# Side-chain variants of a minibinder against an RpiR family regulator

The surface this minibinder covers is mostly helical, with leucines, alanines and other nonpolar residues lying among charged side chains. It belongs to an RpiR family transcriptional regulator from the Sinorhizobium/Ensifer group.

Target sequence, possibly one domain of the protein: MESTTVSTSHGNAVAETNAAQRRPGDMGELKRMFASRALRLPRQLEQIALVALAKPDLVAFGSARSIALACAVSPTTVARFATVLGFDDFRDLKAFFQQHLRNARMVSASA

Starting binder sequence: PNPNGGELSKQMAEELFQDFSQVFKEELEDKGIDPNSERFKRLVRIIERHIRRALAYIRALPQ

The 63-residue binder meets the target with two helices and adjoining loops. Each trial mutates the best design so far, called the reference. All structures and effects on binding are computational judgments about a predicted interface, and none is measured.

Trial 1. Against the target, p.Glu27Asn makes for a worse predicted binder. In the binder's first helix, Glu27 forms a salt bridge with target Arg32 and rests against target Ser36. Asparagine is shorter and neutral, so losing the charge pair may be the cost, but the variant cannot be placed reliably on the target.

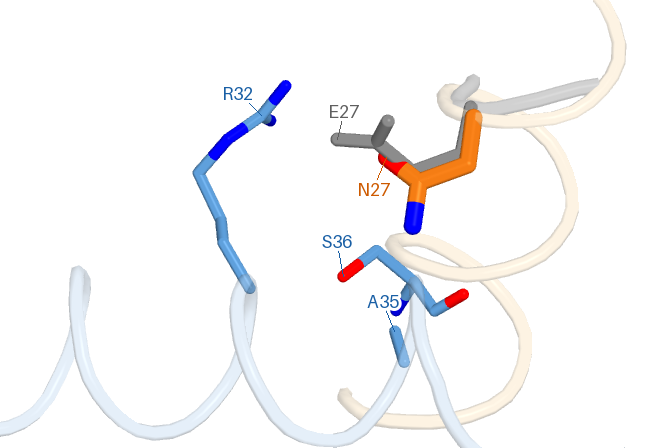
The p.Glu27Asn variant overlaid on the reference pose near target Arg32, Ala35 and Ser36, with the old side chain gray, the new one orange and target residues blue. Dashes in these pictures mark polar contacts in a single prediction; the text counts only contacts that most of the models share.

Trial 2. Modeling suggests that, upon p.Phe20Leu/p.Ile51Tyr, the binder loses affinity. Its Phe20 lies against target Phe34, Ala35, Leu50 and Leu53, while its Ile51, in the second helix, meets target Leu50. One side chain shrinks as the other grows, the resulting pose is uncertain, and neither mutation can be blamed alone.

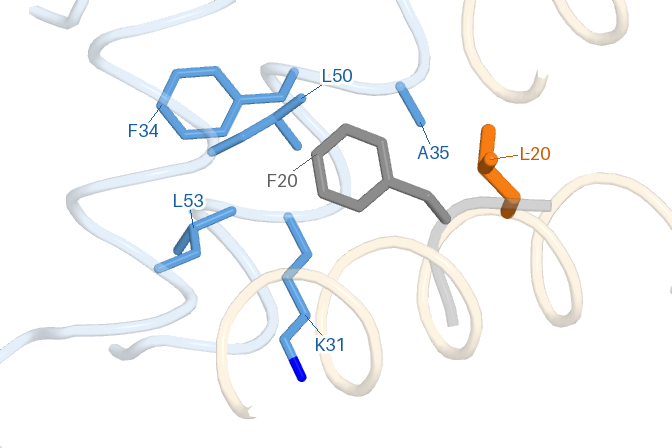
The p.Phe20Leu mutation overlaid on the reference pose, beside target Phe34, Ala35, Leu50 and Leu53.

Trial 3. With p.Tyr57Ile introduced, predicted affinity falls. Tyr57, in the binder's second helix, leans on target Gln47. The shorter, branched isoleucine may lack the reach needed here, though there is no dependable pose to confirm it.

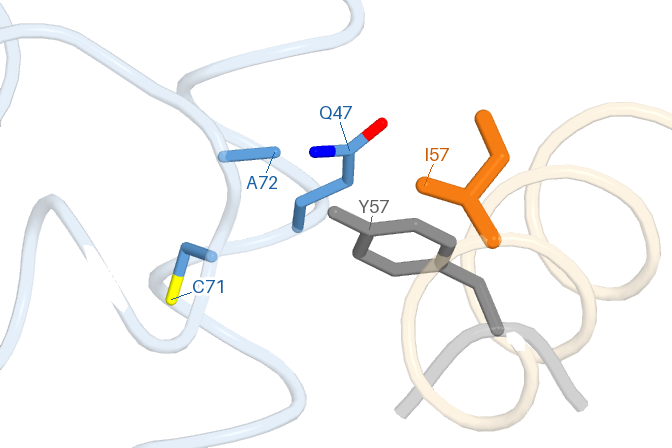
The p.Tyr57Ile mutation with target Gln47, Cys71 and Ala72.

Trial 4. Against the reference, p.Leu55Gly likely loses on predicted binding. Binder Leu55 makes a nonpolar contact with target Leu50. Glycine removes that side chain and tends to loosen helices; either could matter, and the variant's placement is unresolved.

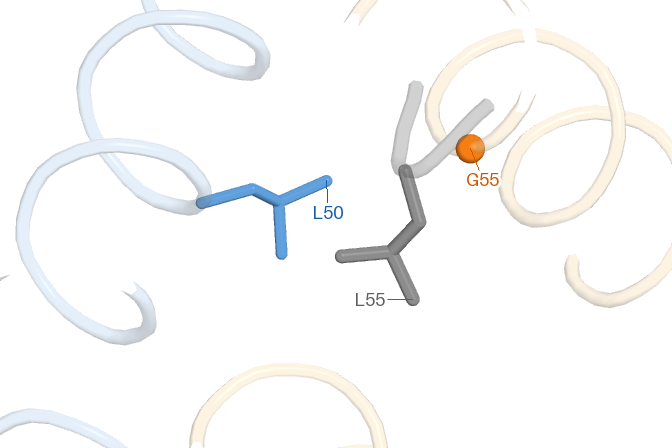
The p.Leu55Gly variant overlaid on the reference pose at target Leu50.

Trial 5. The mutation p.Tyr57Arg makes for a far better predicted binder. Where tyrosine met target Gln47, arginine lies along target Arg43. Elsewhere, binder Phe20 leaves target Leu50, and binder Phe24 leaves target Leu39. Arginines can stack despite their like charges, and a long side chain may suit this spot, but the contacts do not readily explain so large a gain. This variant becomes the reference.

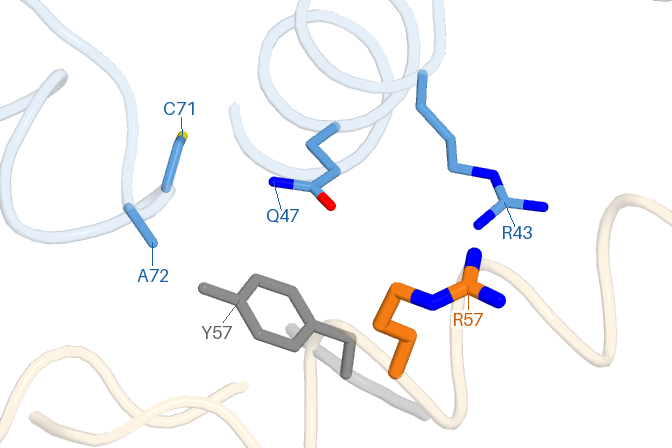
The p.Tyr57Arg mutation with target Arg43, Gln47, Cys71 and Ala72.

Trial 6. Modeling suggests that p.Pro1Tyr/p.Asp19Glu costs the binder affinity. Its terminal Pro1 only grazes target Asp57, and tyrosine finds no lasting partner. In the first helix, Glu19 keeps the aspartate's salt bridge to target Lys31 and adds packing against it. These contacts leave the loss unexplained.

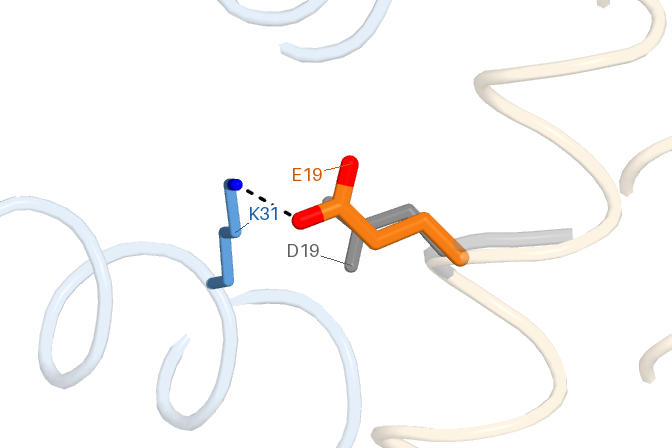
The p.Asp19Glu mutation beside target Lys31.

Trial 7. With p.Glu7Ile introduced, computed affinity rises sharply. Glu7, in the binder's opening loop, makes a backbone hydrogen bond to target Lys55. Isoleucine keeps that bond and settles against target Val51, Lys55 and Ala70, although binder Gly6 loses its own bond to that lysine. Covering this largely nonpolar patch plausibly supplies the gain, and Ile7 joins Arg57 in the reference.

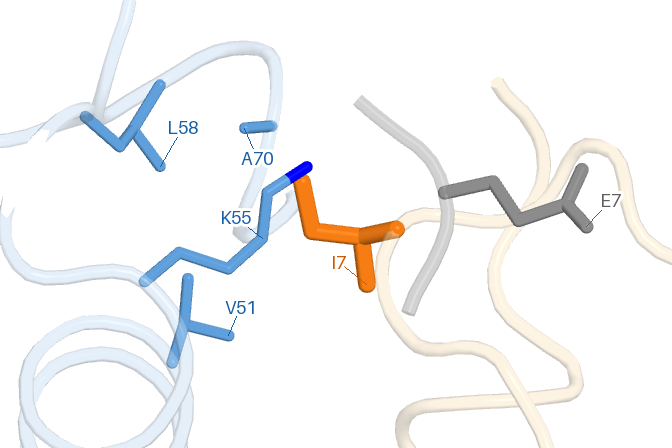
The p.Glu7Ile mutation among target Val51, Lys55, Leu58 and Ala70.

Trial 8. Against the reference, p.Phe20Leu/p.Asp30Arg likely wins on predicted binding. Binder Phe20 now touches target Phe34, Ala35 and Ala38, whereas leucine meets target Lys31, Phe34 and Leu53. Binder Asp30 has no steady partner, and its replacement approaches the like-charged target Arg32. Elsewhere, binder His50 gains a hydrogen bond to the backbone of target Ala38, and binder Ala54 reaches target Glu46. The helices may seat better, but the credit cannot be divided. Both mutations are carried forward, so Leu20, part of a losing pair in trial 2, is acceptable in this setting.

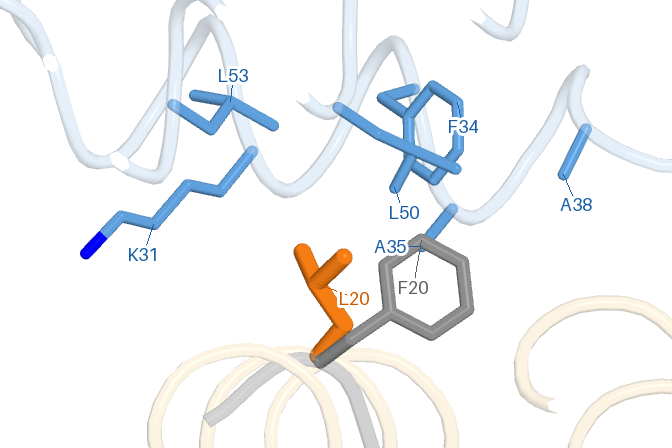
The p.Phe20Leu mutation with target Lys31, Phe34, Ala35, Ala38 and Leu53.

Trial 9. The mutation p.Arg30Lys makes for an essentially unchanged binder in the prediction. Lysine keeps a positive charge near target Arg32, which may explain the tie, although binder Ile58 loses touch with target Val51. The reference keeps Arg30.

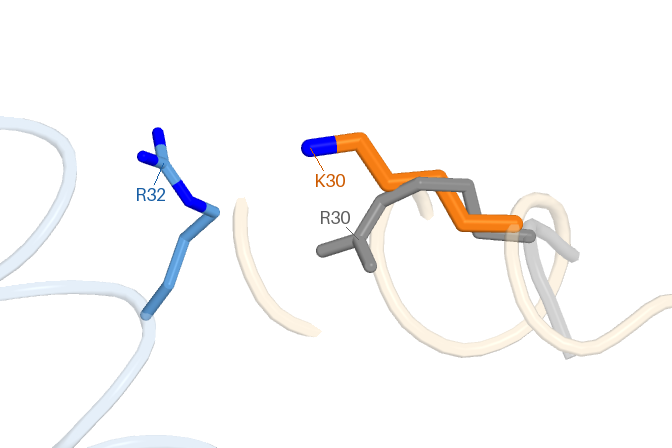
The p.Arg30Lys mutation beside target Arg32.

Trial 10. Modeling suggests that, upon p.Ile7Val, the binder retains its affinity. Valine no longer rests on target Lys55, but preserves the backbone bond to it and the contacts with target Val51 and Ala70. A smaller branched hydrophobe seems sufficient, though Ile7 stays in the reference.

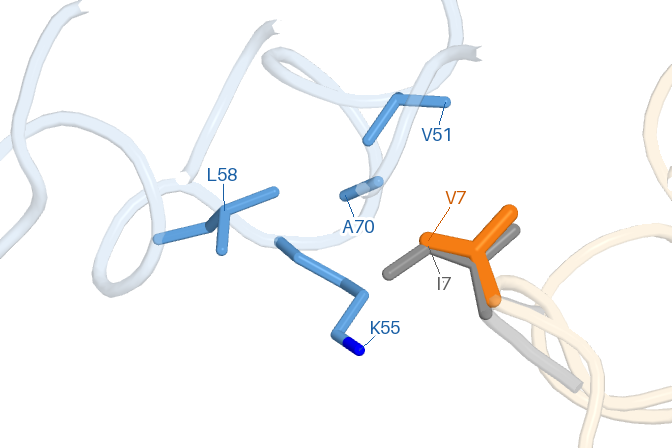
The p.Ile7Val mutation among target Val51, Lys55, Leu58 and Ala70.

Trial 11. With p.Met12Glu introduced, predicted affinity holds steady. This first-helix position trades packing on target Lys55 for a salt bridge to it. Meanwhile, binder Ile7 loses its backbone bond to that lysine, and binder Leu8 picks up target Ala54. The gains and losses may cancel, and the mutation is not kept.

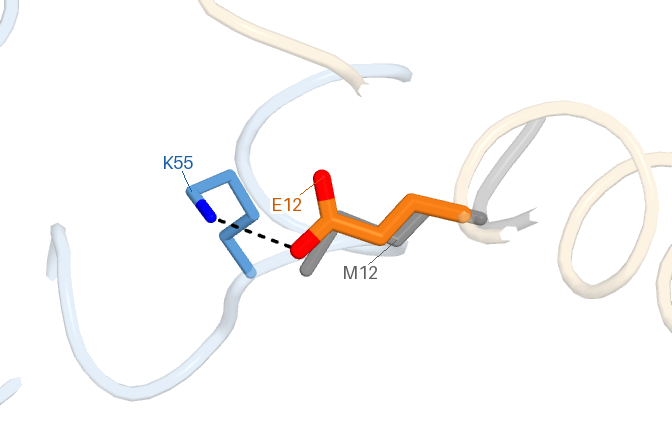
The p.Met12Glu mutation beside target Lys55.

Trial 12. Against the reference, p.His50Arg likely loses on computed binding. From the binder's second helix, His50 nestles against target Ala38, Leu39 and Glu46, hydrogen bonding to the alanine's backbone and to the glutamate. Arginine bonds to the backbones of target Ala38 and Leu39 but gives up the bond to Glu46. Binder Ile46 also leaves target Leu39. These losses may outweigh new packing by binder Leu8, Val23 and Ile47, suggesting that the compact ring fits better.

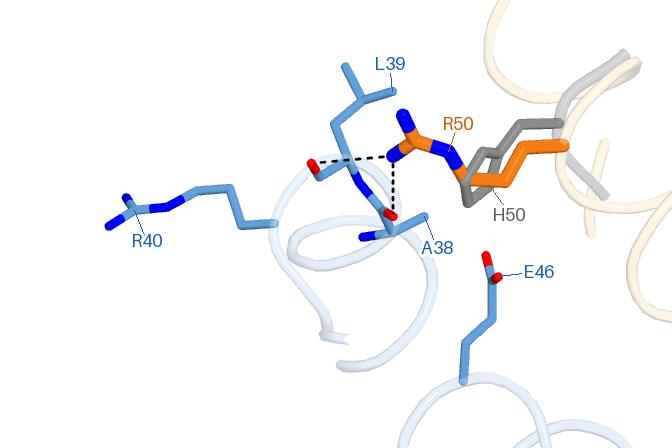
The p.His50Arg mutation with target Ala38, Leu39, Arg40 and Glu46.

Trial 13. The mutation p.Phe24Met makes for a binder of about the same predicted strength. In the first helix, Phe24 sits on target Ala35, which methionine merely brushes. That contact appears to contribute little, and the reference stands.

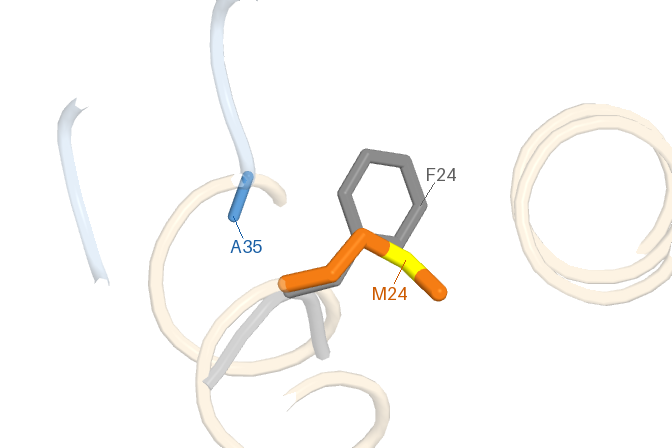
The p.Phe24Met mutation beside target Ala35.

Trial 14. Modeling suggests that the binder keeps its affinity upon p.Glu27Val/p.Arg30Met. In this reference, Glu27 only skims target Arg32 and Ser36. Valine rests against that arginine, while Met30 hardly reaches it and removes a nearby positive charge. Unlike in trial 1, there is no salt bridge to lose, which may explain the tolerance, though the two mutations could also offset each other. Neither is kept.

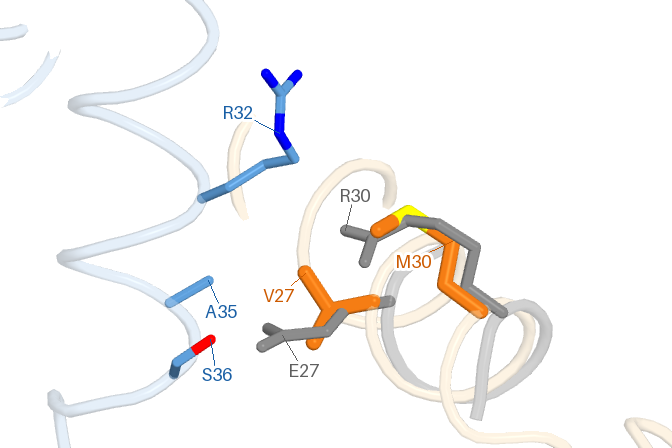
The p.Glu27Val/p.Arg30Met mutations with target Arg32, Ala35 and Ser36.

Trial 15. With p.Leu8Gln/p.Ile58His introduced, predicted affinity falls steeply. Binder Leu8 lies against target Lys55, whereas glutamine holds no stable contact. Binder Ile58 covers target Gln47, Leu50 and Val51; histidine leaves the valine, reaches target Arg43 and hydrogen bonds to target Glu46 and Gln47. The pose shifts, moving binder Ile7 off target Lys55 and Ala70 and onto target Leu50 and Ala54. The new polar bonds apparently cannot replace the nonpolar fit, but neither mutation is tested alone.

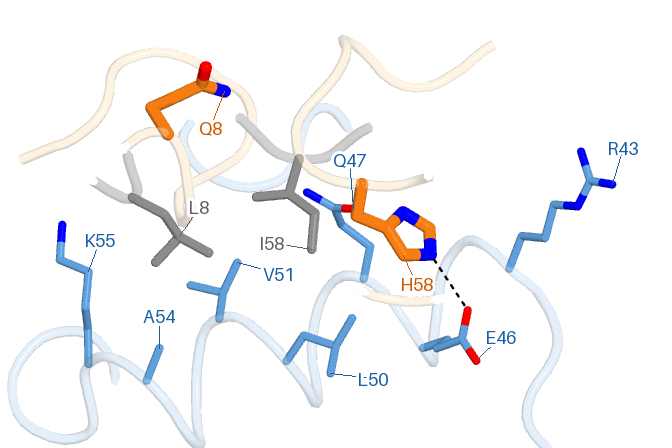
The p.Leu8Gln/p.Ile58His mutations with target Arg43, Glu46, Gln47, Leu50, Val51 and Lys55.

Trial 16. Against the reference, p.Leu61Ile likely ties on predicted binding. In the binder's closing loop, both isomers touch target Cys71 and Ala72, so the branching seems to matter little. The reference keeps Leu61.

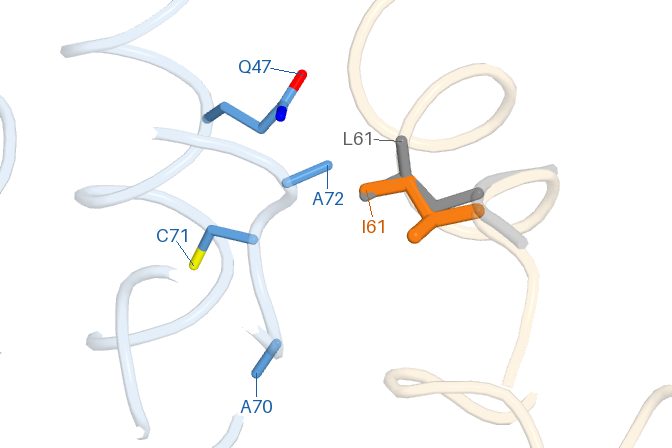
The p.Leu61Ile mutation with target Gln47, Ala70, Cys71 and Ala72.

The best design overall comes from trial 8. It carries p.Glu7Ile/p.Phe20Leu/p.Asp30Arg/p.Tyr57Arg, has a confidently modeled interface, and is predicted to bind far better than the start.

Final binder sequence: PNPNGGILSKQMAEELFQDLSQVFKEELERKGIDPNSERFKRLVRIIERHIRRALARIRALPQ

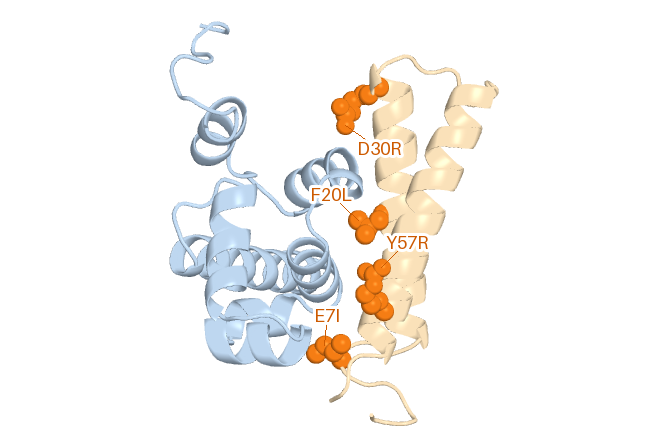
The whole final complex, with the target pale blue, the binder pale orange and side chains that differ from the start as orange spheres.

The predictions favor a branched hydrophobe, isoleucine or valine, at binder position 7, covering target Val51 and Ala70. They prefer arginine to tyrosine or isoleucine at binder position 57, beside target Arg43, and histidine to arginine at binder position 50, between target Ala38 and Glu46. In the favored design, binder Leu16, Leu20, Leu55 and Ile58 cover the nonpolar surface around target Leu50 and Leu53, while binder Asp19 pairs with target Lys31. Binder positions 12, 24, 30 and 61 tolerate the alternatives tried on this design.

The predictions argue against glycine at binder position 55, against making positions 8 and 58 polar together, and against asparagine at position 27 while glutamate there forms a salt bridge. A like charge nearby is not enough reason to reject a side chain, and added hydrogen bonds are not enough reason to give up nonpolar packing.